# Changing an antibody Fv against biphenyl 2,3-dioxygenase

The target was bacterial biphenyl 2,3-dioxygenase: MQITIAKKDEILEGGRKMFAVGEKRLALFNVGGEYYCIGDICSHDDGPVAEGECDGYSIECPRHGAKFDLRDGSVLSFPAIRGIPSYPVEIVGDELTIDIDELLDTLSS

The starting Fv, numbered sequentially along its heavy and light chains: VH: EVQLQQSGAELVKPGASVKLSCTSSGFKYNIAFMQWVKQRPEEGLEWIGRIDLRNGDTKYDPKFQGKATITVDTSSNTAYLQLNSLTSEDTALYYCTRGDVIQIPGMDYWGQGTLVTVSA VL: DIQMTQSPASLSASVGETVTITCRASGNIKYKVSWFQQKQGKSPQLLVYSANLRADGVPSRFSGSGSGTQYSLKINSLQPEDFGTYYCQHIGFGQSTFGGGTKLEIK

Modelled complex:
Amino acid sequence: MQITIAKKDEILEGGRKMFAVGEKRLALFNVGGEYYCIGDICSHDDGPVAEGECDGYSIECPRHGAKFDLRDGSVLSFPAIRGIPSYPVEIVGDELTIDIDELLDTLSS
Amino acid sequence: EVQLQQSGAELVKPGASVKLSCTSSGFKYNIAFMQWVKQRPEEGLEWIGRIDLRNGDTKYDPKFQGKATITVDTSSNTAYLQLNSLTSEDTALYYCTRGDVIQIPGMDYWGQGTLVTVSA
Amino acid sequence: DIQMTQSPASLSASVGETVTITCRASGNIKYKVSWFQQKQGKSPQLLVYSANLRADGVPSRFSGSGSGTQYSLKINSLQPEDFGTYYCQHIGFGQSTFGGGTKLEIK
């Protein structure tokens, strides 16, 4: 199921928005007019990651410097060894949407 | 415009039951929890339980097991809270609350509250 | 079951001051904390969720923080409209517990 998480104009170039779906904390980024959504959870320490420094497609965890690729959640640097969740963003008119089926499955269990 | 409209105040006798209603309007999604919160006069907030508006699944605080029953009628967008075997301890304001979509806490929007007074 | 210990129970402050309200959970609640404001005679209003995310329309002078078992709500530059009662809440998938509340009064 696709739900709207933001309007396009709500997220300025280089901007970000943190929000939640179910028990999962998420972060939406605008990188050069491209929109990426990841789980706001550092795989190294389970804390928030989206408040960290963003450089291109790289987000750096503010506590230990682990870096993740915004496009797919993959690990870019130590000390992380596992990726983080990624949620492809679909543009429908002026709305940004994601599929929440996997998130709904975790709520049902 | 989103709204949660609750039923009017109730004056009831000990031992009776009461069924409160909460009607939602203007919400974009039906995948949400409707939750109920109790507040006794001059006291704090107590979570009663919630119902998944999609499928009717319920969860209750153990303190309200057997006291409260939460149901939903999806055709009228109305959730209900039934309280059984009323005592003076049940005299309180009862709020319904929900979010836009299933989320934690899912309490972005609140009804106006329904006062239940249990009096001999 | 998670218990939420909120402190202080009451707090007096002047307009323009900065105040902090604290909640301690009986176990690690992993940022699953919300904060609510309730003015007398009104429904509660969500201020902060997921420990530090402000709800829509909430002024930036409200901020949440914390991790593990200890979380705080900070109100910078207190305004006259900020007086009322504040509640923290742990809410998980099938469980919710409110703190005992903090009554914030004008000094």
């Amino acid at each position: 199921m696709q739900i709207t998480i933001a309007k396009k104009d709500e997220i300025l170039e280089g901007g970000r928005k943190m929000f939640a779906v179910g028990e999962k904390r998420l972060a939406l980024f605008n990188v050069g007019g491209e929109y990426y959504c990841i789980g706001d959870i550092c795989s190294h320490d389970d804390g928030p990651v989206a408040e960290g420094e963003c450089d291109g497609y790289s987000i750096e965890c503010p506590r230990h410097g682990a870096k993740f690729d915004l496009r797919d959640g993959s690990v870019l640097s130590f000390p992380a060894i596992r990726g983080i969740p990624s949620y492809p963003v679909e543009i429908v008119g002026d709305e940004l949407t994601i599929d929440i089926d996997e998130l709904l499955d975790t709520l049902s269990s | 415009e989103v709204q949660l409209q609750q039923s009017g105040a109730e004056l009831v006798k000990p031992g009776a039951s009461v069924k409160l209603s909460c009607t939602s309007s203007g919400f974009k999604y039906n995948i949400a929890f409707m939750q109920w919160v109790k507040q006794r006069p001059e006291e704090g907030l107590e979570w009663i339980g919630r119902i998944d508006l999609r499928n009717g699944d319920t969860k209750y605080d153990p303190k309200f097991q057997g006291k409260a029953t939460i149901t939903v009628d999806t055709s009228s967008n109305t959730a209900y809270l039934q309280l059984n075997s009323l005592t003076s301890e049940d005299t309180a304001l009862y709020y319904c609350t929900r979010g836009d979509v299933i989320q934690i806490p899912g309490m972005d929007y609140w009804g106006q509250g329904t006062l239940v007074t249990v009096s001999a | 079951d998670i218990q939420m210990t909120q402190s202080p129970a009451s707090l007096s402050a002047s307009v323009g001051e900065t105040v902090t309200i604290t909640c301690r959970a009986s176990g690690n609640i992993k940022y699953k904390v919300s904060w609510f404001q309730q003015k007398q005679g009104k429904s509660p209003q969500l201020l902060v969720y997921s420990a530090n995310l402000r709800a829509d329309g909430v002024p930036s002078r409200f901020s949440g923080s914390g991790s593990g078992t200890q979380y705080s709500l900070k109100i910078n530059s207190l305004q006259p409209e900020d007086f009322g009662t504040y509640y923290c809440q742990h809410i998980g998938f099938g469980q919710s517990t409110f703190g005992g509340g903090t009554k914030l009064e004008i000094k």

All structures and binding outcomes here were computed predictions, not measurements.

## 1. Heavy Lys28Arg, Ile104Gly and Pro105Thr

In the starting reference, heavy Lys28 bonded to target Thr4 and Glu95, heavy Ile104 met target Gly22 and Glu23, and heavy Pro105 had no lasting partner. With these changes in place, the target was predicted to be engaged better, and this mutant became the reference.

Heavy Arg28 kept only the Glu95 salt bridge. Heavy Thr105 took over the packing on target Gly22 and Glu23, while heavy Gln103 gained a backbone hydrogen bond to target Ala20. Glycine may have let CDR-H3 settle against the target's strand.

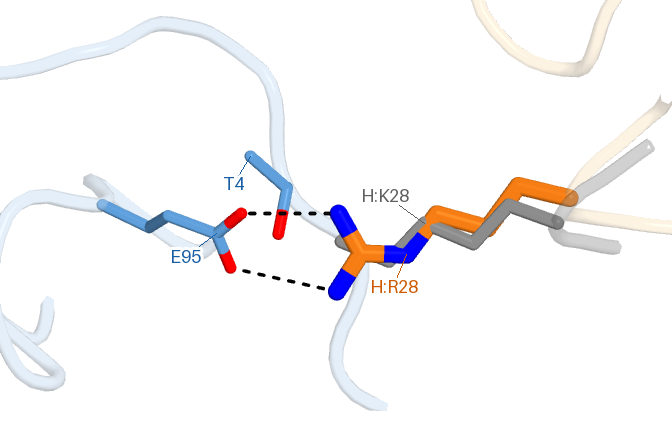
Heavy Lys28Arg near target Thr4 and Glu95, with the old side chain gray, the new one orange and target residues blue. Each close-up shows one of several predicted models, with close polar atoms joined by dashes; the description keeps to bonds found in a majority of the models.

## 2. Heavy Arg28Ile, light Asn52Asp and Phe93Ile

Heavy Arg28 had paired with target Glu95, light Asn52 with target Arg25 and Glu51, and the light Phe93 backbone with target Glu23. Relative to the reference, these changes made the predicted interaction weaker.

Neither isoleucine held a contact. Light Asp52 formed a salt bridge with target Arg25 but approached negatively charged Glu51. Repulsion and lost bonds probably outweighed the new bridge.

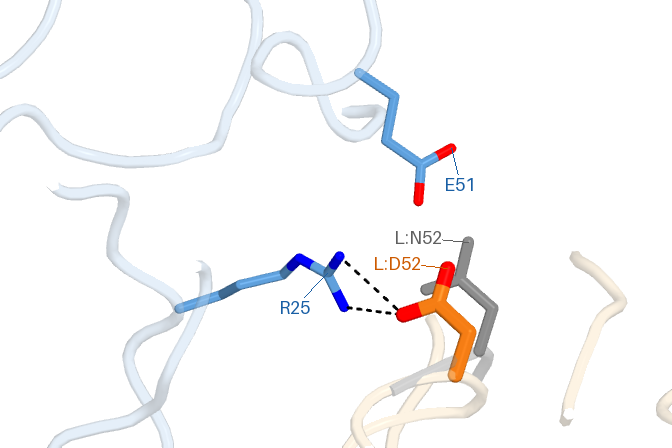
Light Asn52Asp with target Arg25 and Glu51.

## 3. Heavy Phe33Trp and Asp52Ala, light Phe93Trp

Heavy Phe33 had rested on target Leu107, heavy Asp52 grazed target Leu107 and Ser108, and light Phe93 bonded to target Glu23. Once changed, the Fv became a weaker binder in the model.

Heavy Trp33 added contacts with target Thr106 and Leu107, and heavy Ala52 met target Ser108, but light Trp93 lost its hydrogen bond. These mixed contacts did not clearly explain the decline.

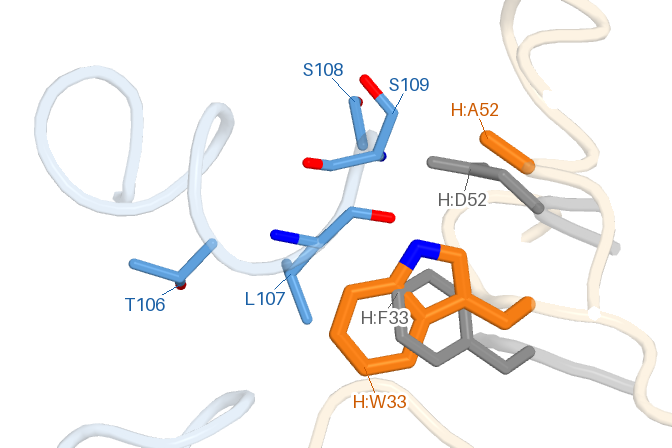
Heavy Phe33Trp and Asp52Ala with target Thr106 through Ser109.

## 4. Light Leu53Ile, Gly92Ser and Gly94His

Light Leu53 had covered target Met18, Phe19 and Arg25, while both glycines skimmed target Glu23. The prediction read as probably no real difference in affinity, so the reference stayed.

Light Ile53 kept the same partners, as suits a similar hydrophobic side chain. Light His94 hydrogen-bonded to the target Ser109 backbone without evident net benefit.

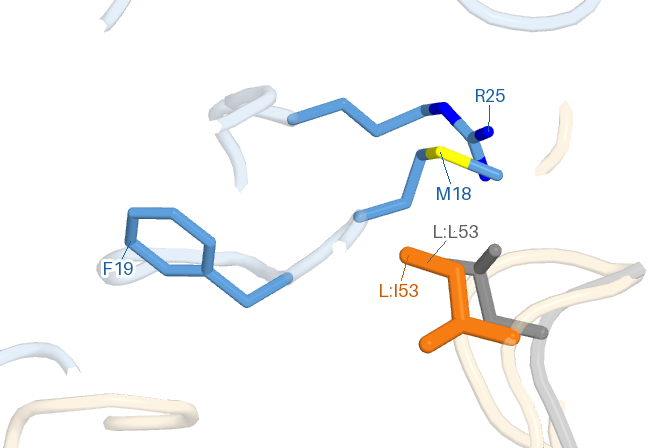
Light Leu53Ile with target Met18, Phe19 and Arg25.

## 5. Heavy Tyr29Asp and Ile102Pro, light Leu53Ile

Heavy Tyr29 had contacted target Ile3 and Thr4, heavy Ile102 target Ile5 and Phe19, and light Leu53 the target's Met18 patch. Predicted binding deteriorated sharply.

No reliable pose emerged. Since light Ile53 had been tolerated, suspicion fell on the heavy changes: aspartate put charge beside a hydrophobic surface, and proline could have distorted CDR-H3.

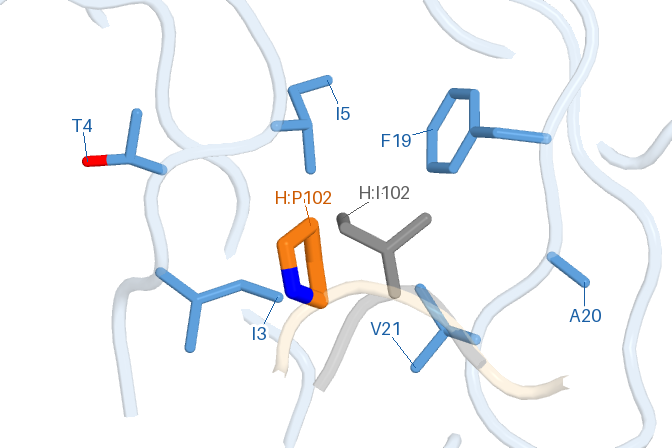
Heavy Ile102Pro, laid onto the earlier design's pose, with target Ile5, Phe19 and Ala20.

## 6. Heavy Ala32Gly, light Lys32Leu and Gly92Ser

Heavy Ala32 had lacked a stable contact; light Lys32 formed a salt bridge with target Glu23, which light Gly92 brushed. Modelled in complex with the target, this mutant was seemingly a stronger binder, and it became the reference.

Light Leu32 packed against target Glu23, and heavy Ile102 gained a backbone bond to target Ala20. Exposed salt bridges often contribute little, so packing may have been a fair trade, though no change was isolated.

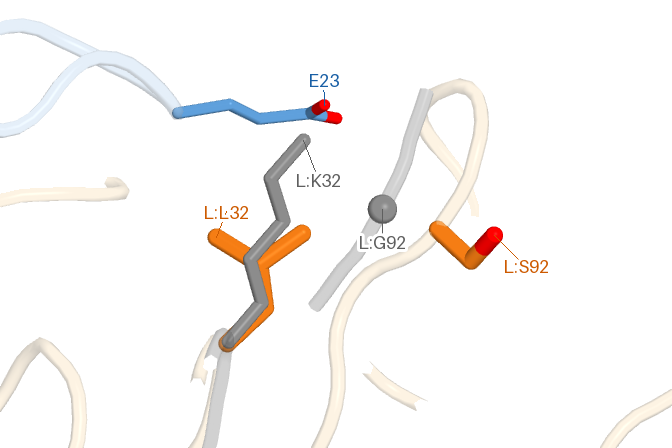
Light Lys32Leu and Gly92Ser with target Glu23.

## 7. Heavy Phe33Pro and Asn55Val, light Tyr31Pro

Heavy Phe33 had lain against target Leu107, heavy Asn55 near target Ser108, and light Tyr31 on target Gly47 and Pro48. With these changes in place, predicted engagement was far worse than the reference's.

The Fv could not be placed reliably. The prolines removed aromatic surfaces and may also have bent their loops.

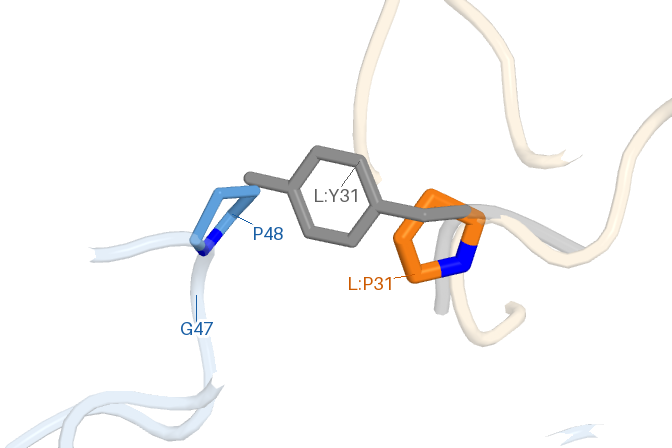
Light Tyr31Pro, laid onto the earlier design's pose, with target Gly47 and Pro48.

## 8. Heavy Gly104Asp, light Tyr49Gln and Ser50Lys

Backbone bonds had joined heavy Gly104 to target Ala20 and Gly22, and light Ser50 to target Arg25; light Tyr49 covered target Phe19 and Ala20. Relative to the reference, the changes made the computed interaction much weaker.

The pose was uncertain. Crowding at heavy 104, lost aromatic packing and a lysine near positive target Arg25 were all plausible causes.

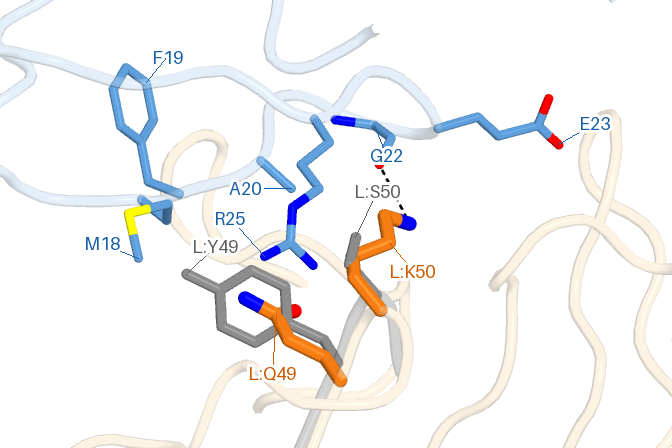
Light Ser50Lys and Tyr49Gln with target Phe19, Ala20 and Arg25.

## 9. Heavy Ile31Leu and Gly104Phe, light Asn52His

Heavy Ile31 had touched target Met1 and Leu104; heavy Gly104 bonded to target Ala20 and Gly22, and light Asn52 to target Arg25 and Glu51. Once changed, the Fv became a far weaker predicted binder.

Heavy Phe104 traded its backbone bonds for packing around target Val21 and Leu107. Light His52 lost the asparagine's bonds, and heavy Leu31 kept only target Met1. Added hydrophobic contact apparently could not replace the hydrogen bonding.

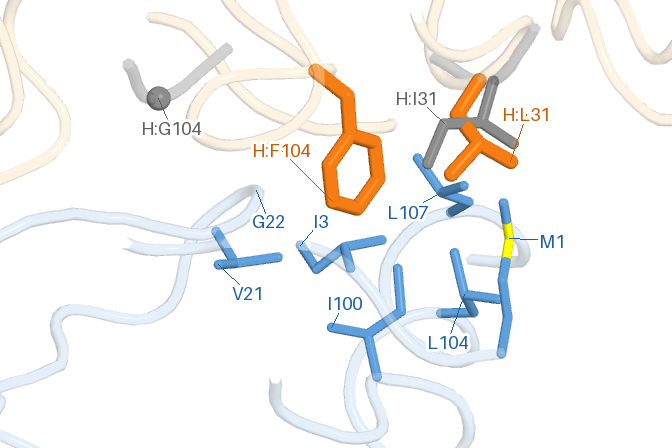
Heavy Gly104Phe and Ile31Leu, the old binder laid onto the new pose, with target Met1, Val21 and Leu107.

## 10. Light Tyr31Phe, Phe93Ile and Gln95Glu

Light Tyr31 had covered target Gly47 and Pro48, light Phe93 grazed target Glu23 and Ser109, and light Gln95 had no regular partner. The prediction read as a probable gain in affinity, and this mutant became the reference.

Light Phe31 retained target Pro48. Light Ile93 met target Thr106 and bonded through its backbone to target Glu23, while heavy Asp52 and Asn55 gained bonds to target Ser109. A better-seated target tail may have helped. Light Ile93 had made no lasting contact in mutant 2, so its role seemed to depend on context.

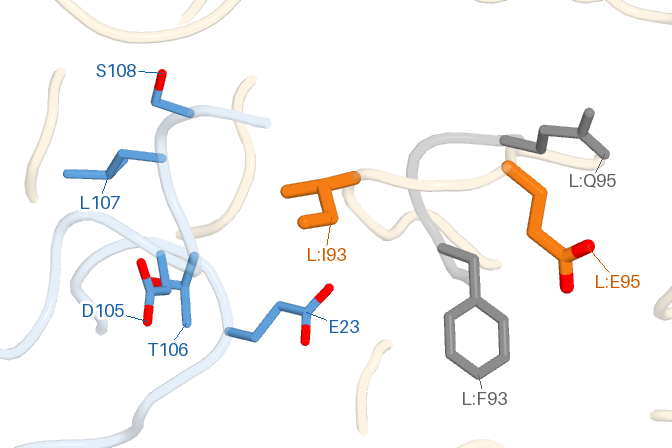
Light Phe93Ile and Gln95Glu, the old binder laid onto the new pose, with target Glu23 and Thr106.

## 11. Heavy Ile31Tyr, light Leu53Tyr and Ile93Gln

Heavy Ile31 had touched target Met1 and Leu107, light Leu53 the target's Met18 patch, and light Ile93 target Glu23 and Thr106. Modelled binding deteriorated.

Light Tyr53 added hydrogen bonds to target Arg25 and Asp40. However, heavy Tyr31 shifted to target Leu104, light Gln93 left target Thr106, and heavy Asp52 released target Ser108 and Ser109. Loosening the tail probably cost more than the new bonds repaid.

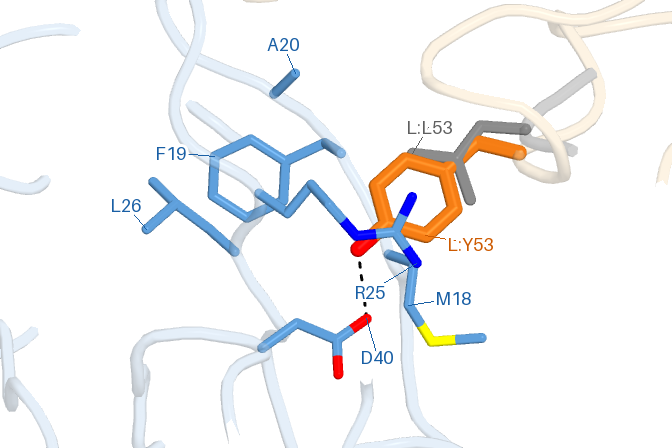
Light Leu53Tyr with target Met18, Phe19, Arg25 and Asp40.

## 12. Heavy Val101Met and Thr105Arg, light Leu53Ile

Heavy Val101 had sat on target Ile3, heavy Thr105 on target Gly22 and Glu23, and light Leu53 on the target's Met18 patch. Modelled in complex, this mutant seemed a much weaker binder.

Light Ile53 kept its partners and heavy Arg105 gained a salt bridge to target Glu23, but heavy Met101 moved to target Leu107 and heavy Asp52 lost its tail bonds. The longer side chains may have disturbed the fit of CDR-H3.

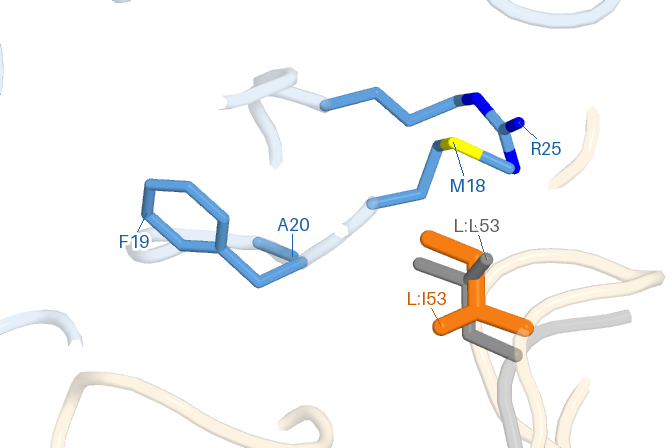
Light Leu53Ile with target Met18, Phe19, Ala20 and Arg25.

## 13. Heavy Gly32Glu and Val101His, light Leu32Ile

Heavy Gly32 had skimmed target Leu107, heavy Val101 met target Ile3, and light Leu32 met target Glu23. With these changes in place, the target was predicted to be engaged far less well.

Heavy His101 added a bond to the target Thr4 backbone, but heavy Glu32 found no partner, light Ile32 hardly reached target Glu23, and packing on target Leu107 and Ser108 diminished. Larger polar groups probably suited this hydrophobic region poorly.

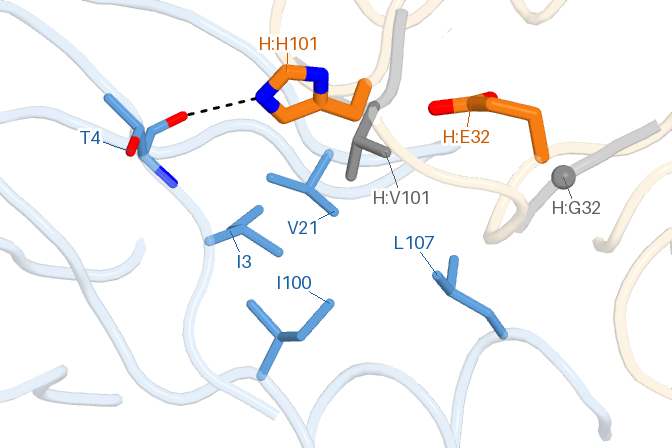
Heavy Val101His and Gly32Glu with target Ile3, Thr4 and Leu107.

## 14. Heavy Arg50Tyr, light Leu32Phe and Tyr49Asn

Heavy Arg50 had bonded to target Ser109, light Leu32 touched target Glu23, and light Tyr49 covered target Phe19 and Ala20. Relative to the reference, the changes made the predicted interaction far weaker.

Light Phe32 retained its partner, but light Asn49 only brushed target Ala20, heavy Tyr50 lost contact, and heavy Phe33 left the tail. Losses at both strand and tail likely contributed.

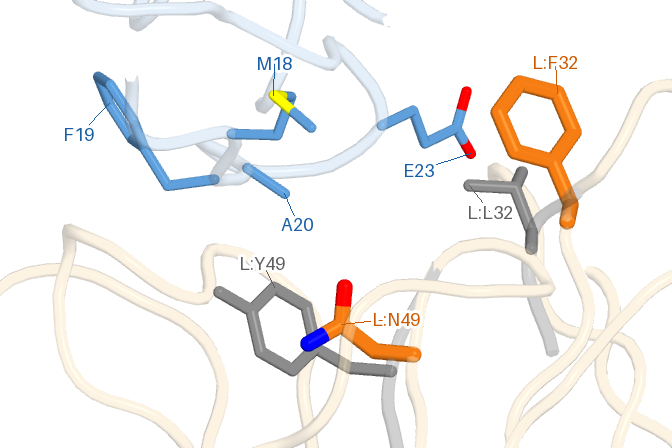
Light Tyr49Asn and Leu32Phe with target Phe19, Ala20 and Glu23.

## 15. Heavy Arg28Lys, Gly104Ile and Thr105Asp

Heavy Arg28 had bonded to target Thr4 and Glu95, and heavy Gly104 to target Ala20; heavy Thr105 lay against target Gly22 and Glu23. Computed binding deteriorated greatly.

Heavy Lys28 kept only the salt bridge. Heavy Ile104 exchanged its backbone bond for packing on target Leu107, again suggesting that bulk disrupted backbone pairing. Heavy Asp105 withdrew from target Glu23, perhaps repelled.

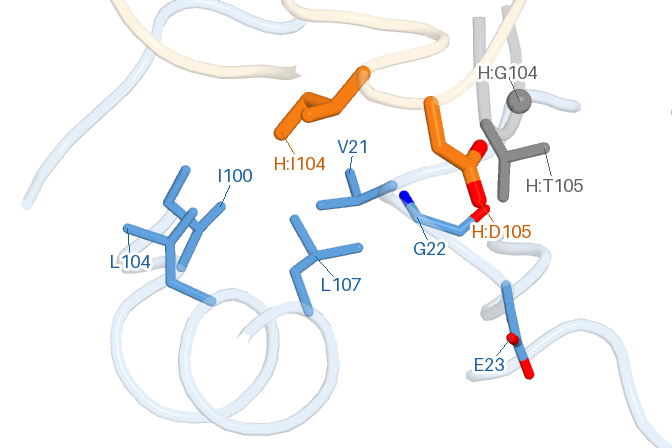
Heavy Gly104Ile and Thr105Asp, the old binder laid onto the new pose, with target Gly22, Glu23 and Leu107.

## What the predictions favored

Mutant 10 was best overall, with predicted binding far better than the start's. It carried heavy Lys28Arg, Ala32Gly, Ile104Gly and Pro105Thr, and light Tyr31Phe, Lys32Leu, Gly92Ser, Phe93Ile and Gln95Glu.

Its sequence: VH: EVQLQQSGAELVKPGASVKLSCTSSGFRYNIGFMQWVKQRPEEGLEWIGRIDLRNGDTKYDPKFQGKATITVDTSSNTAYLQLNSLTSEDTALYYCTRGDVIQGTGMDYWGQGTLVTVSA VL: DIQMTQSPASLSASVGETVTITCRASGNIKFLVSWFQQKQGKSPQLLVYSANLRADGVPSRFSGSGSGTQYSLKINSLQPEDFGTYYCQHISIGESTFGGGTKLEIK

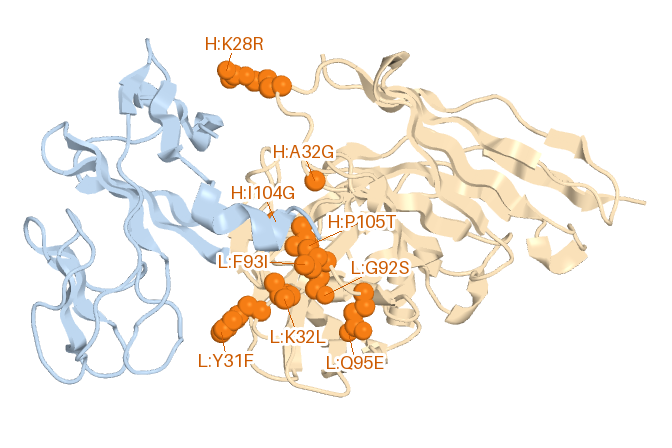
The final complex, target pale blue and binder pale orange, with side chains differing from the start as orange spheres.

Because changes came in groups, individual preferences remained inferences. The predictions favored backbone pairing between CDR-H3 and target Ala20, with glycine at heavy 104, threonine at heavy 105, and branched hydrophobic heavy Val101 and Ile102 against target Ile3, Ile5 and Phe19.

Around this core, they favored aromatic rings at heavy 29 and 33 and light 31 and 49, and aliphatic side chains at heavy 31 and light 32, 53 and, in context, 93. Heavy Arg28 complemented target Glu95, neutral light Asn52 suited target Arg25 beside Glu51, and polar CDR-H2 residues held target Ser108 and Ser109.

They disfavored bulk or charge at heavy 104, charge at heavy 105, prolines replacing packing residues, and smaller polar replacements for light Tyr49. An extra hydrogen bond or salt bridge did not rescue mutants that loosened the target's strand or tail.